User: The target is a T9SS type A sorting domain-containing protein from Flavobacteriaceae.

Target sequence: MHPNPAINFLQISGLIETQDYKIYNSLGKEVKNGSISNQEKINIQNLTKGIYFLNFANGSTFKFLKE

Starting nanobody, numbered sequentially along the chain: QVQLVESGGGLVQAGGSLRLSCAASERLSSSWTMGWFRQAPGKEREFVAAIFLSIGPPDYADSVKGRFTISRDNNKNTISLQMNSLKPEDTAVYYCAAAEGDILSPREERYDHWGQGTQVTVSS

Expert: The structures and binding changes discussed here are all computational predictions, not measurements.

User: The first step edits the nanobody's serine 54 to aspartate and glycine 101 to serine. What happens?

Expert: Computed binding goes up sharply, and this design becomes the incumbent. In CDR2, Ser54 hydrogen-bonds to target Gln45, whereas Asp54 bonds to target Asn43, whose amide suits a carboxylate partner. Position 101, in CDR3, makes no lasting contact either way, though the two edits' effects cannot be separated.

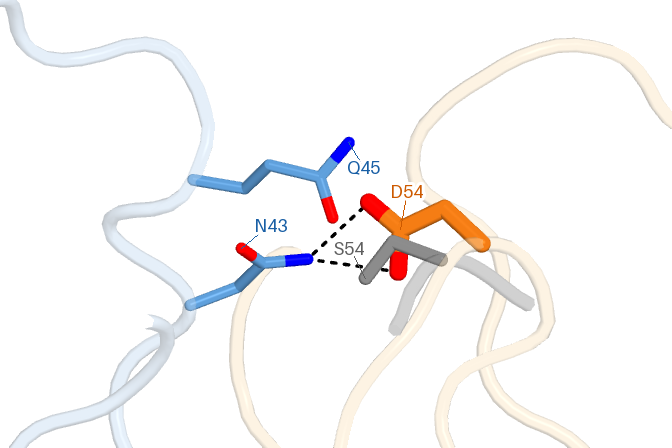
Serine 54 to aspartate, with the old side chain gray, the new one orange, and target Asn43 and Gln45 blue. In every panel, a dashed line is a polar contact in that particular model; some don't hold up in repeat predictions, and the text doesn't count them.

User: Building on that, what about isoleucine 103 to tyrosine with proline 106 to glycine?

Expert: The pair is predicted to bind far worse. In the incumbent's CDR3, Ile103 rests against target Glu40 and Ile42, and Pro106 against target Gln39. The variant cannot be placed reliably, so crowding by tyrosine and loosening by glycine are only possibilities.

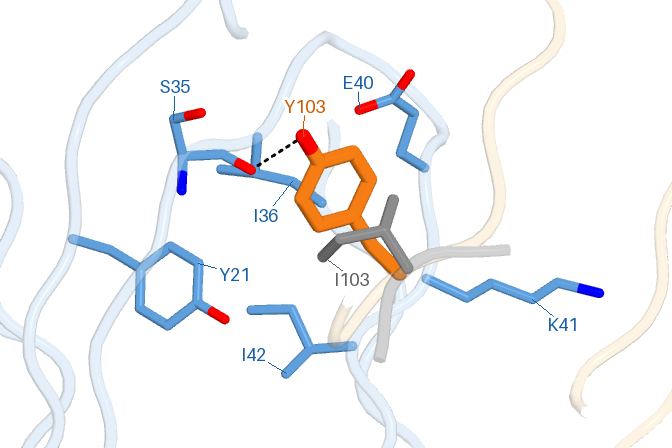
Isoleucine 103 to tyrosine, near target Tyr21, Glu40 and Ile42.

User: And aspartate 54 to serine with aspartate 102 to proline?

Expert: Computed binding goes down. In CDR3, Pro102 keeps the backbone hydrogen bond with target Asn43 but loses aspartate's salt bridge to target Lys32. Ser54 bonds to target Asn43 and Gln45. Losing either carboxylate could be responsible.

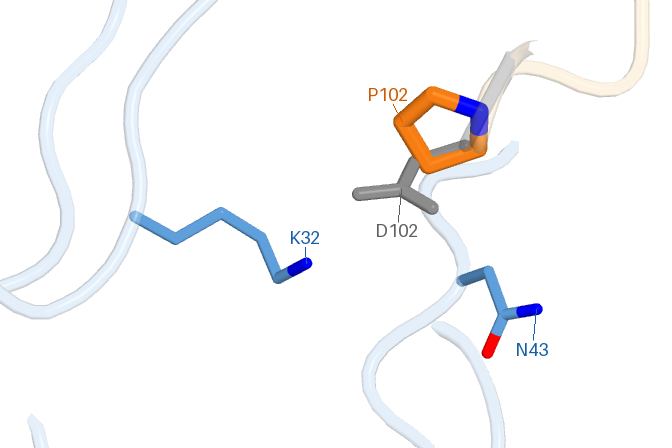
Aspartate 102 to proline, beside target Lys32 and Asn43.

User: How do aspartate 59 to asparagine and arginine 107 to threonine fare?

Expert: They are predicted to bind much worse. Asp59 in CDR2 only grazes target Gln39 and Lys41, while Arg107 in CDR3 leans on target Ser37. Both edits remove a charge, but no dependable structure emerges to show which matters.

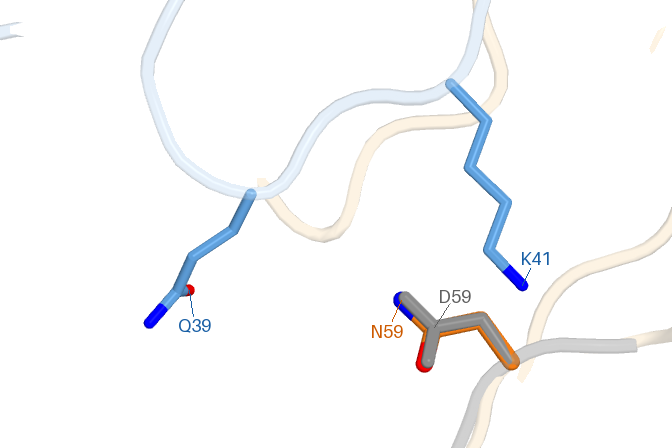
Aspartate 59 to asparagine, near target Gln39 and Lys41.

User: What about leucine 104 to aspartate with arginine 110 to histidine?

Expert: Computed binding drops steeply. In CDR3, Leu104 lies against target Lys41 and pairs with its backbone. Arg110 forms a salt bridge with target Glu40 and bonds to the backbone of target Ser35. The variant's placement is uncertain, but aspartate plausibly sacrifices nonpolar contact, and histidine lacks arginine's reach and steady charge.

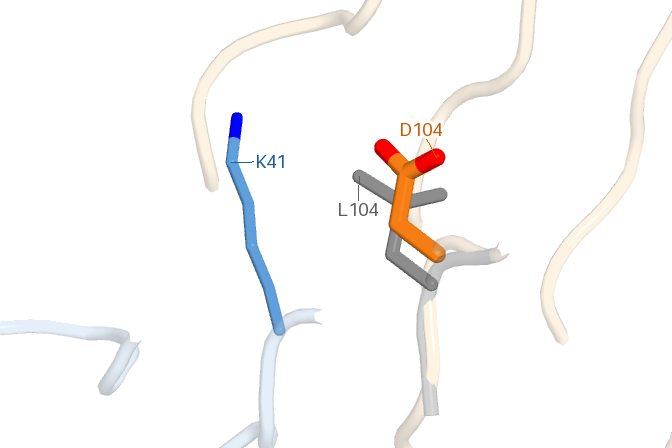
Leucine 104 to aspartate, overlaid on the earlier design's pose beside target Lys41.

User: What does isoleucine 103 to glutamate do alone?

Expert: It is predicted to bind far worse. No reliable arrangement emerges, but the edit would put a negative charge where isoleucine meets the target's acidic Glu40 and hydrophobic Ile42, probably a poor match for both.

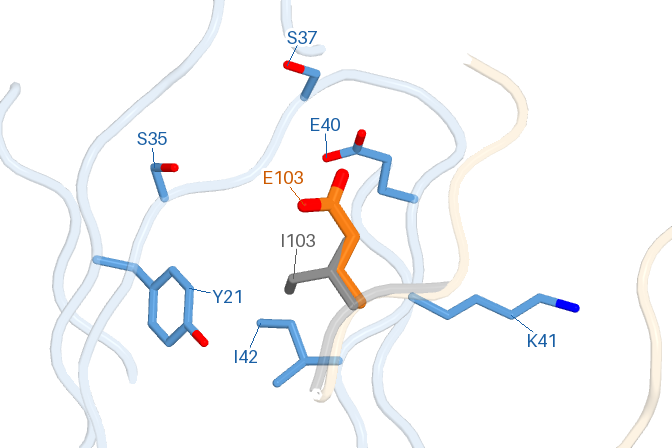
Isoleucine 103 to glutamate, overlaid on the earlier design's pose near target Tyr21, Glu40 and Ile42.

User: And aspartate 54 to alanine?

Expert: Computed binding goes down. Alanine loses the hydrogen bond to target Asn43 and merely brushes that residue and Gln45, suggesting that aspartate's polar end contributes here.

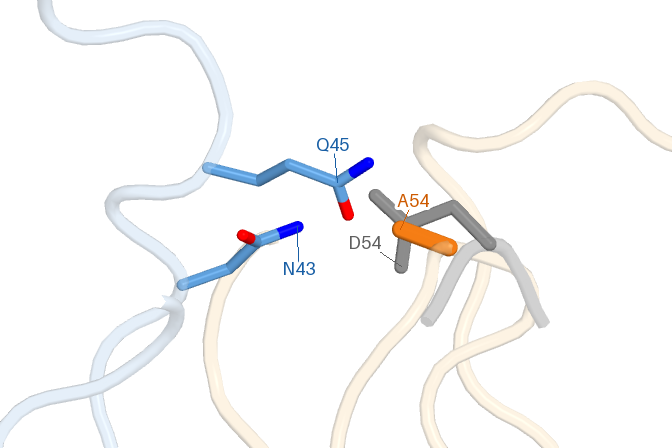
Aspartate 54 to alanine, beside target Asn43 and Gln45.

User: The next step pairs aspartate 54 to arginine with isoleucine 103 to threonine. What follows?

Expert: Computed binding falls a long way. Arginine reverses the charge beside target Asn43, and threonine offers target Ile42 less hydrophobic surface. Either could hurt, but the new contacts are too uncertain to tell.

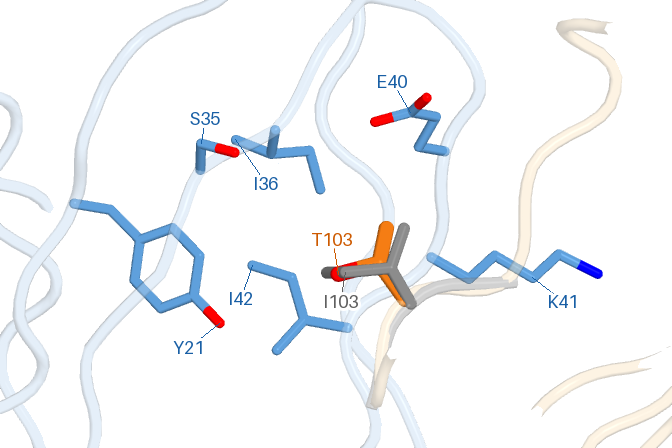
Isoleucine 103 to threonine, near target Tyr21, Glu40 and Ile42.

User: What about aspartate 102 to glycine?

Expert: That design is predicted to bind much worse. The backbone bond with target Asn43 survives, but the salt bridge to target Lys32 goes, as does the packing of binder Leu104 against target Lys41. The proline variant also lacks that bridge yet suffers less, so glycine's flexibility may add to the cost.

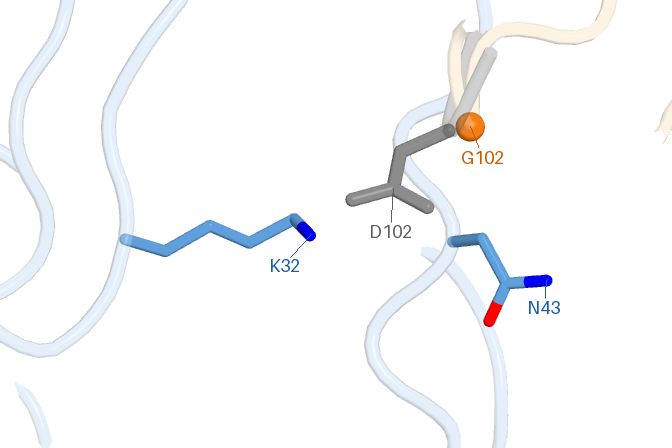
Aspartate 102 to glycine, beside target Lys32 and Asn43.

User: And leucine 104 to tryptophan with arginine 110 to asparagine?

Expert: Computed binding goes down sharply, with no trustworthy placement. Tryptophan may be too bulky for leucine's spot against target Lys41, and asparagine cannot replace the salt bridge to target Glu40.

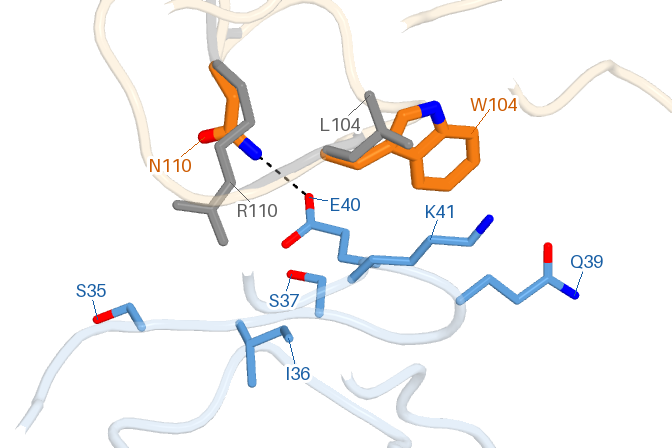
Leucine 104 to tryptophan and arginine 110 to asparagine, near target Ser35, Glu40 and Lys41.

User: How about aspartate 54 to glutamine with aspartate 59 to tyrosine?

Expert: This pair is predicted to bind far worse. Larger, neutral side chains replace the carboxylates near target Asn43 and Lys41. The variant's contacts are unresolved, leaving the cause open.

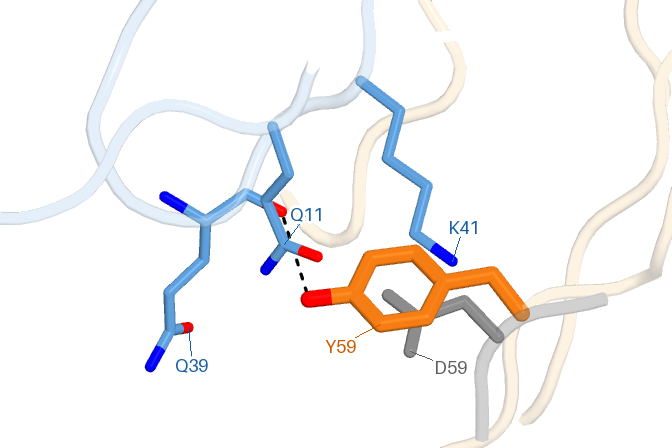
Aspartate 59 to tyrosine, near target Gln11, Gln39 and Lys41.

User: What does isoleucine 55 to glycine do?

Expert: Computed binding goes up, making this the incumbent. Ile55 presses against target Gln45, whereas Gly55 hydrogen-bonds to it through the backbone. Elsewhere in CDR2, Asp54 gains a bond to target Gln45, Pro57 meets target Asn8, and Asp59 forms a salt bridge with target Lys41. Removing the side chain seems to let the loop settle closer.

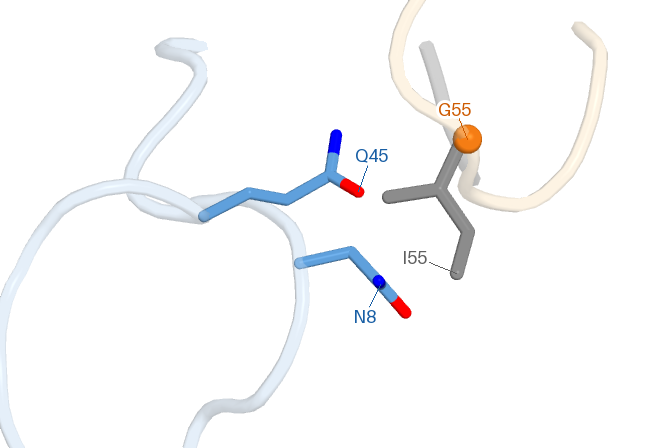
Isoleucine 55 to glycine, beside target Asn8 and Gln45.

User: From there, what about phenylalanine 52 to leucine with glycine 56 to aspartate?

Expert: The result is predicted to bind much worse. Phe52 in CDR2 covers target Lys41 and Asn43, but leucine reaches only Asn43. Although Asp56 adds a backbone bond to target Asn8, binder Asp54 and Gly55 lose their hydrogen bonds to the target, suggesting that the loop shifts.

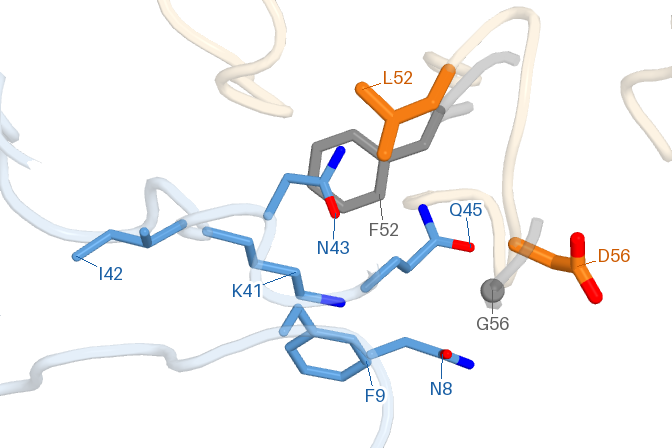
Phenylalanine 52 to leucine and glycine 56 to aspartate, near target Asn8, Lys41, Asn43 and Gln45.

User: And phenylalanine 52 to asparagine with aspartate 59 to glutamate?

Expert: Computed binding drops heavily. Glu59 preserves the salt bridge to target Lys41, but Asn52 touches target Phe9 instead of Lys41 and Asn43, and binder Asp102 loses its backbone bond with target Asn43. The missing ring is a plausible cause, though it is not isolated.

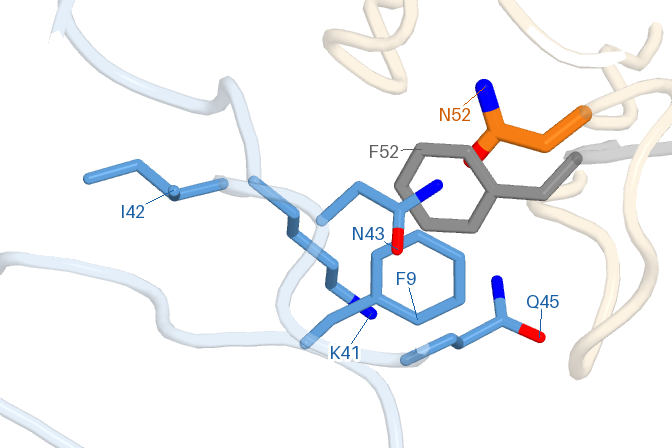
Phenylalanine 52 to asparagine, near target Phe9, Lys41 and Asn43.

User: What of phenylalanine 52 to arginine with leucine 104 to lysine?

Expert: Together they are predicted to bind far worse. Both hydrophobic residues touching target Lys41 become positive, so repulsion is a reasonable guess, with no reliable structure to confirm it.

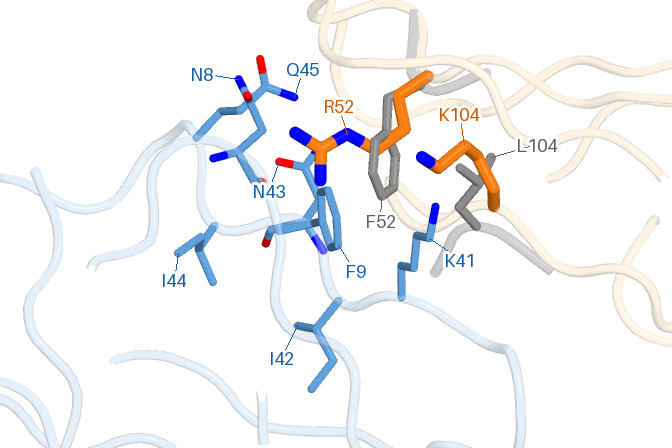
Phenylalanine 52 to arginine and leucine 104 to lysine, overlaid on the earlier design's pose near target Phe9, Lys41 and Asn43.

User: How does glycine 55 to tyrosine fare?

Expert: Computed binding goes down. Tyrosine lies against target Asn8 and Gln45, but binder positions 54 and 55 lose their hydrogen bonds to Gln45, and binder Pro57 parts from Asn8. As with isoleucine, bulk here appears to hold the loop away.

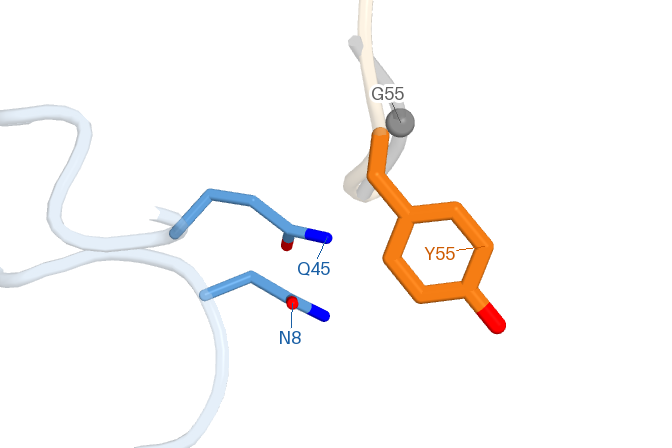
Glycine 55 to tyrosine, beside target Asn8 and Gln45.

User: And glycine 55 to serine with arginine 107 to isoleucine?

Expert: That combination is predicted to bind worse. Ser55 keeps the backbone bond to target Gln45 and adds one from its side chain. Arg107 touches target Ser37 and Glu40 in the incumbent, while Ile107 touches only Glu40. These contacts do not clearly explain the decline.

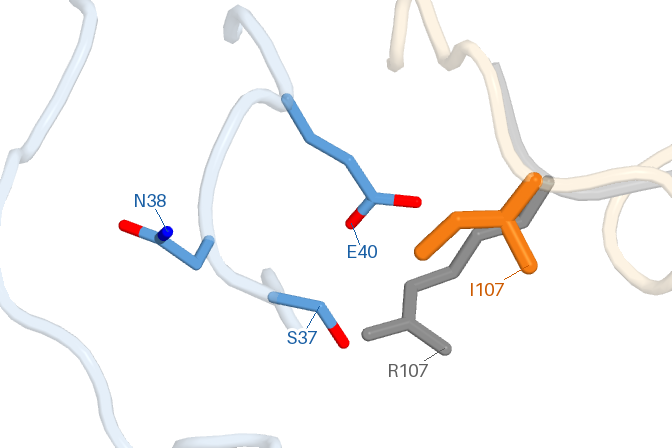
Arginine 107 to isoleucine, near target Ser37, Asn38 and Glu40.

User: What about threonine 33 to asparagine with arginine 107 to phenylalanine?

Expert: Computed binding goes up, and both edits join the incumbent. Position 33, in CDR1, has no persistent target contact before or after. Phe107 keeps the contact with target Glu40 and loses Ser37, just as isoleucine does, so the contacts leave the gain unexplained and neither edit can take sole credit.

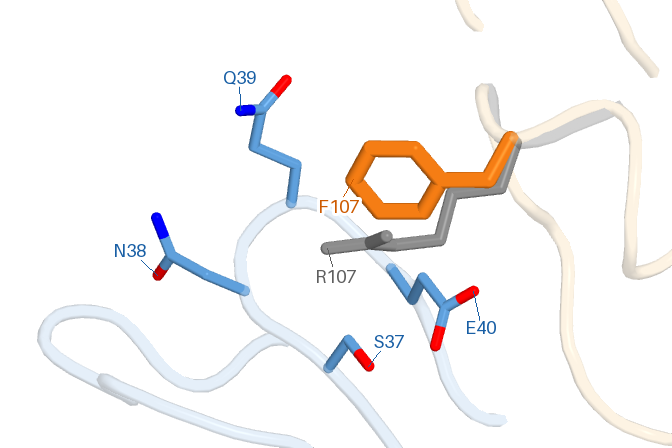
Arginine 107 to phenylalanine, near target Ser37, Gln39 and Glu40.

User: Which design comes out best overall?

Expert: The incumbent, which is predicted to bind far better than the start. It carries threonine 33 to asparagine, serine 54 to aspartate, isoleucine 55 to glycine, glycine 101 to serine and arginine 107 to phenylalanine.

Its sequence: QVQLVESGGGLVQAGGSLRLSCAASERLSSSWNMGWFRQAPGKEREFVAAIFLDGGPPDYADSVKGRFTISRDNNKNTISLQMNSLKPEDTAVYYCAAAESDILSPFEERYDHWGQGTQVTVSS

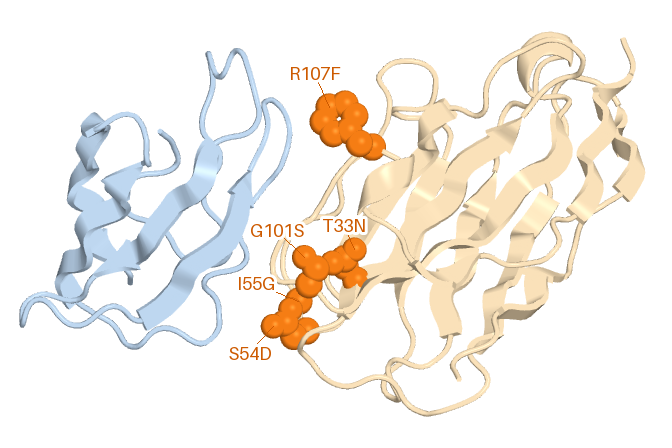
The final complex, with the target pale blue, the binder pale orange, and side chains that differ from the start as orange spheres.

User: So what does this target want from a binder?

Expert: The predictions favor a CDR3 that runs along target Glu40 to Asn43, pairing backbones through binder positions 102 and 104. Hydrophobic Ile103 sits against target Tyr21, Glu40 and Ile42, and Leu104 against target Lys41. Complementary charges flank them: Asp102 for target Lys32, and Arg110 for target Glu40, which binder Ser105 also hydrogen-bonds.

In CDR2, they favor aromatic Phe52 over target Lys41 and Asn43, Asp54 bonding to target Asn43 and Gln45, glycine at 55 for a close approach, and an acid at 59 facing target Lys41.

Single edits argue against a negative charge at binder position 103, stripping the side chain from 54 or 102, and bulk at 55. Replacing the binder's Phe52, Asp59, Leu104 or Arg110 also looks unfavorable, and Phe107 looks compatible, but those conclusions rest on paired edits.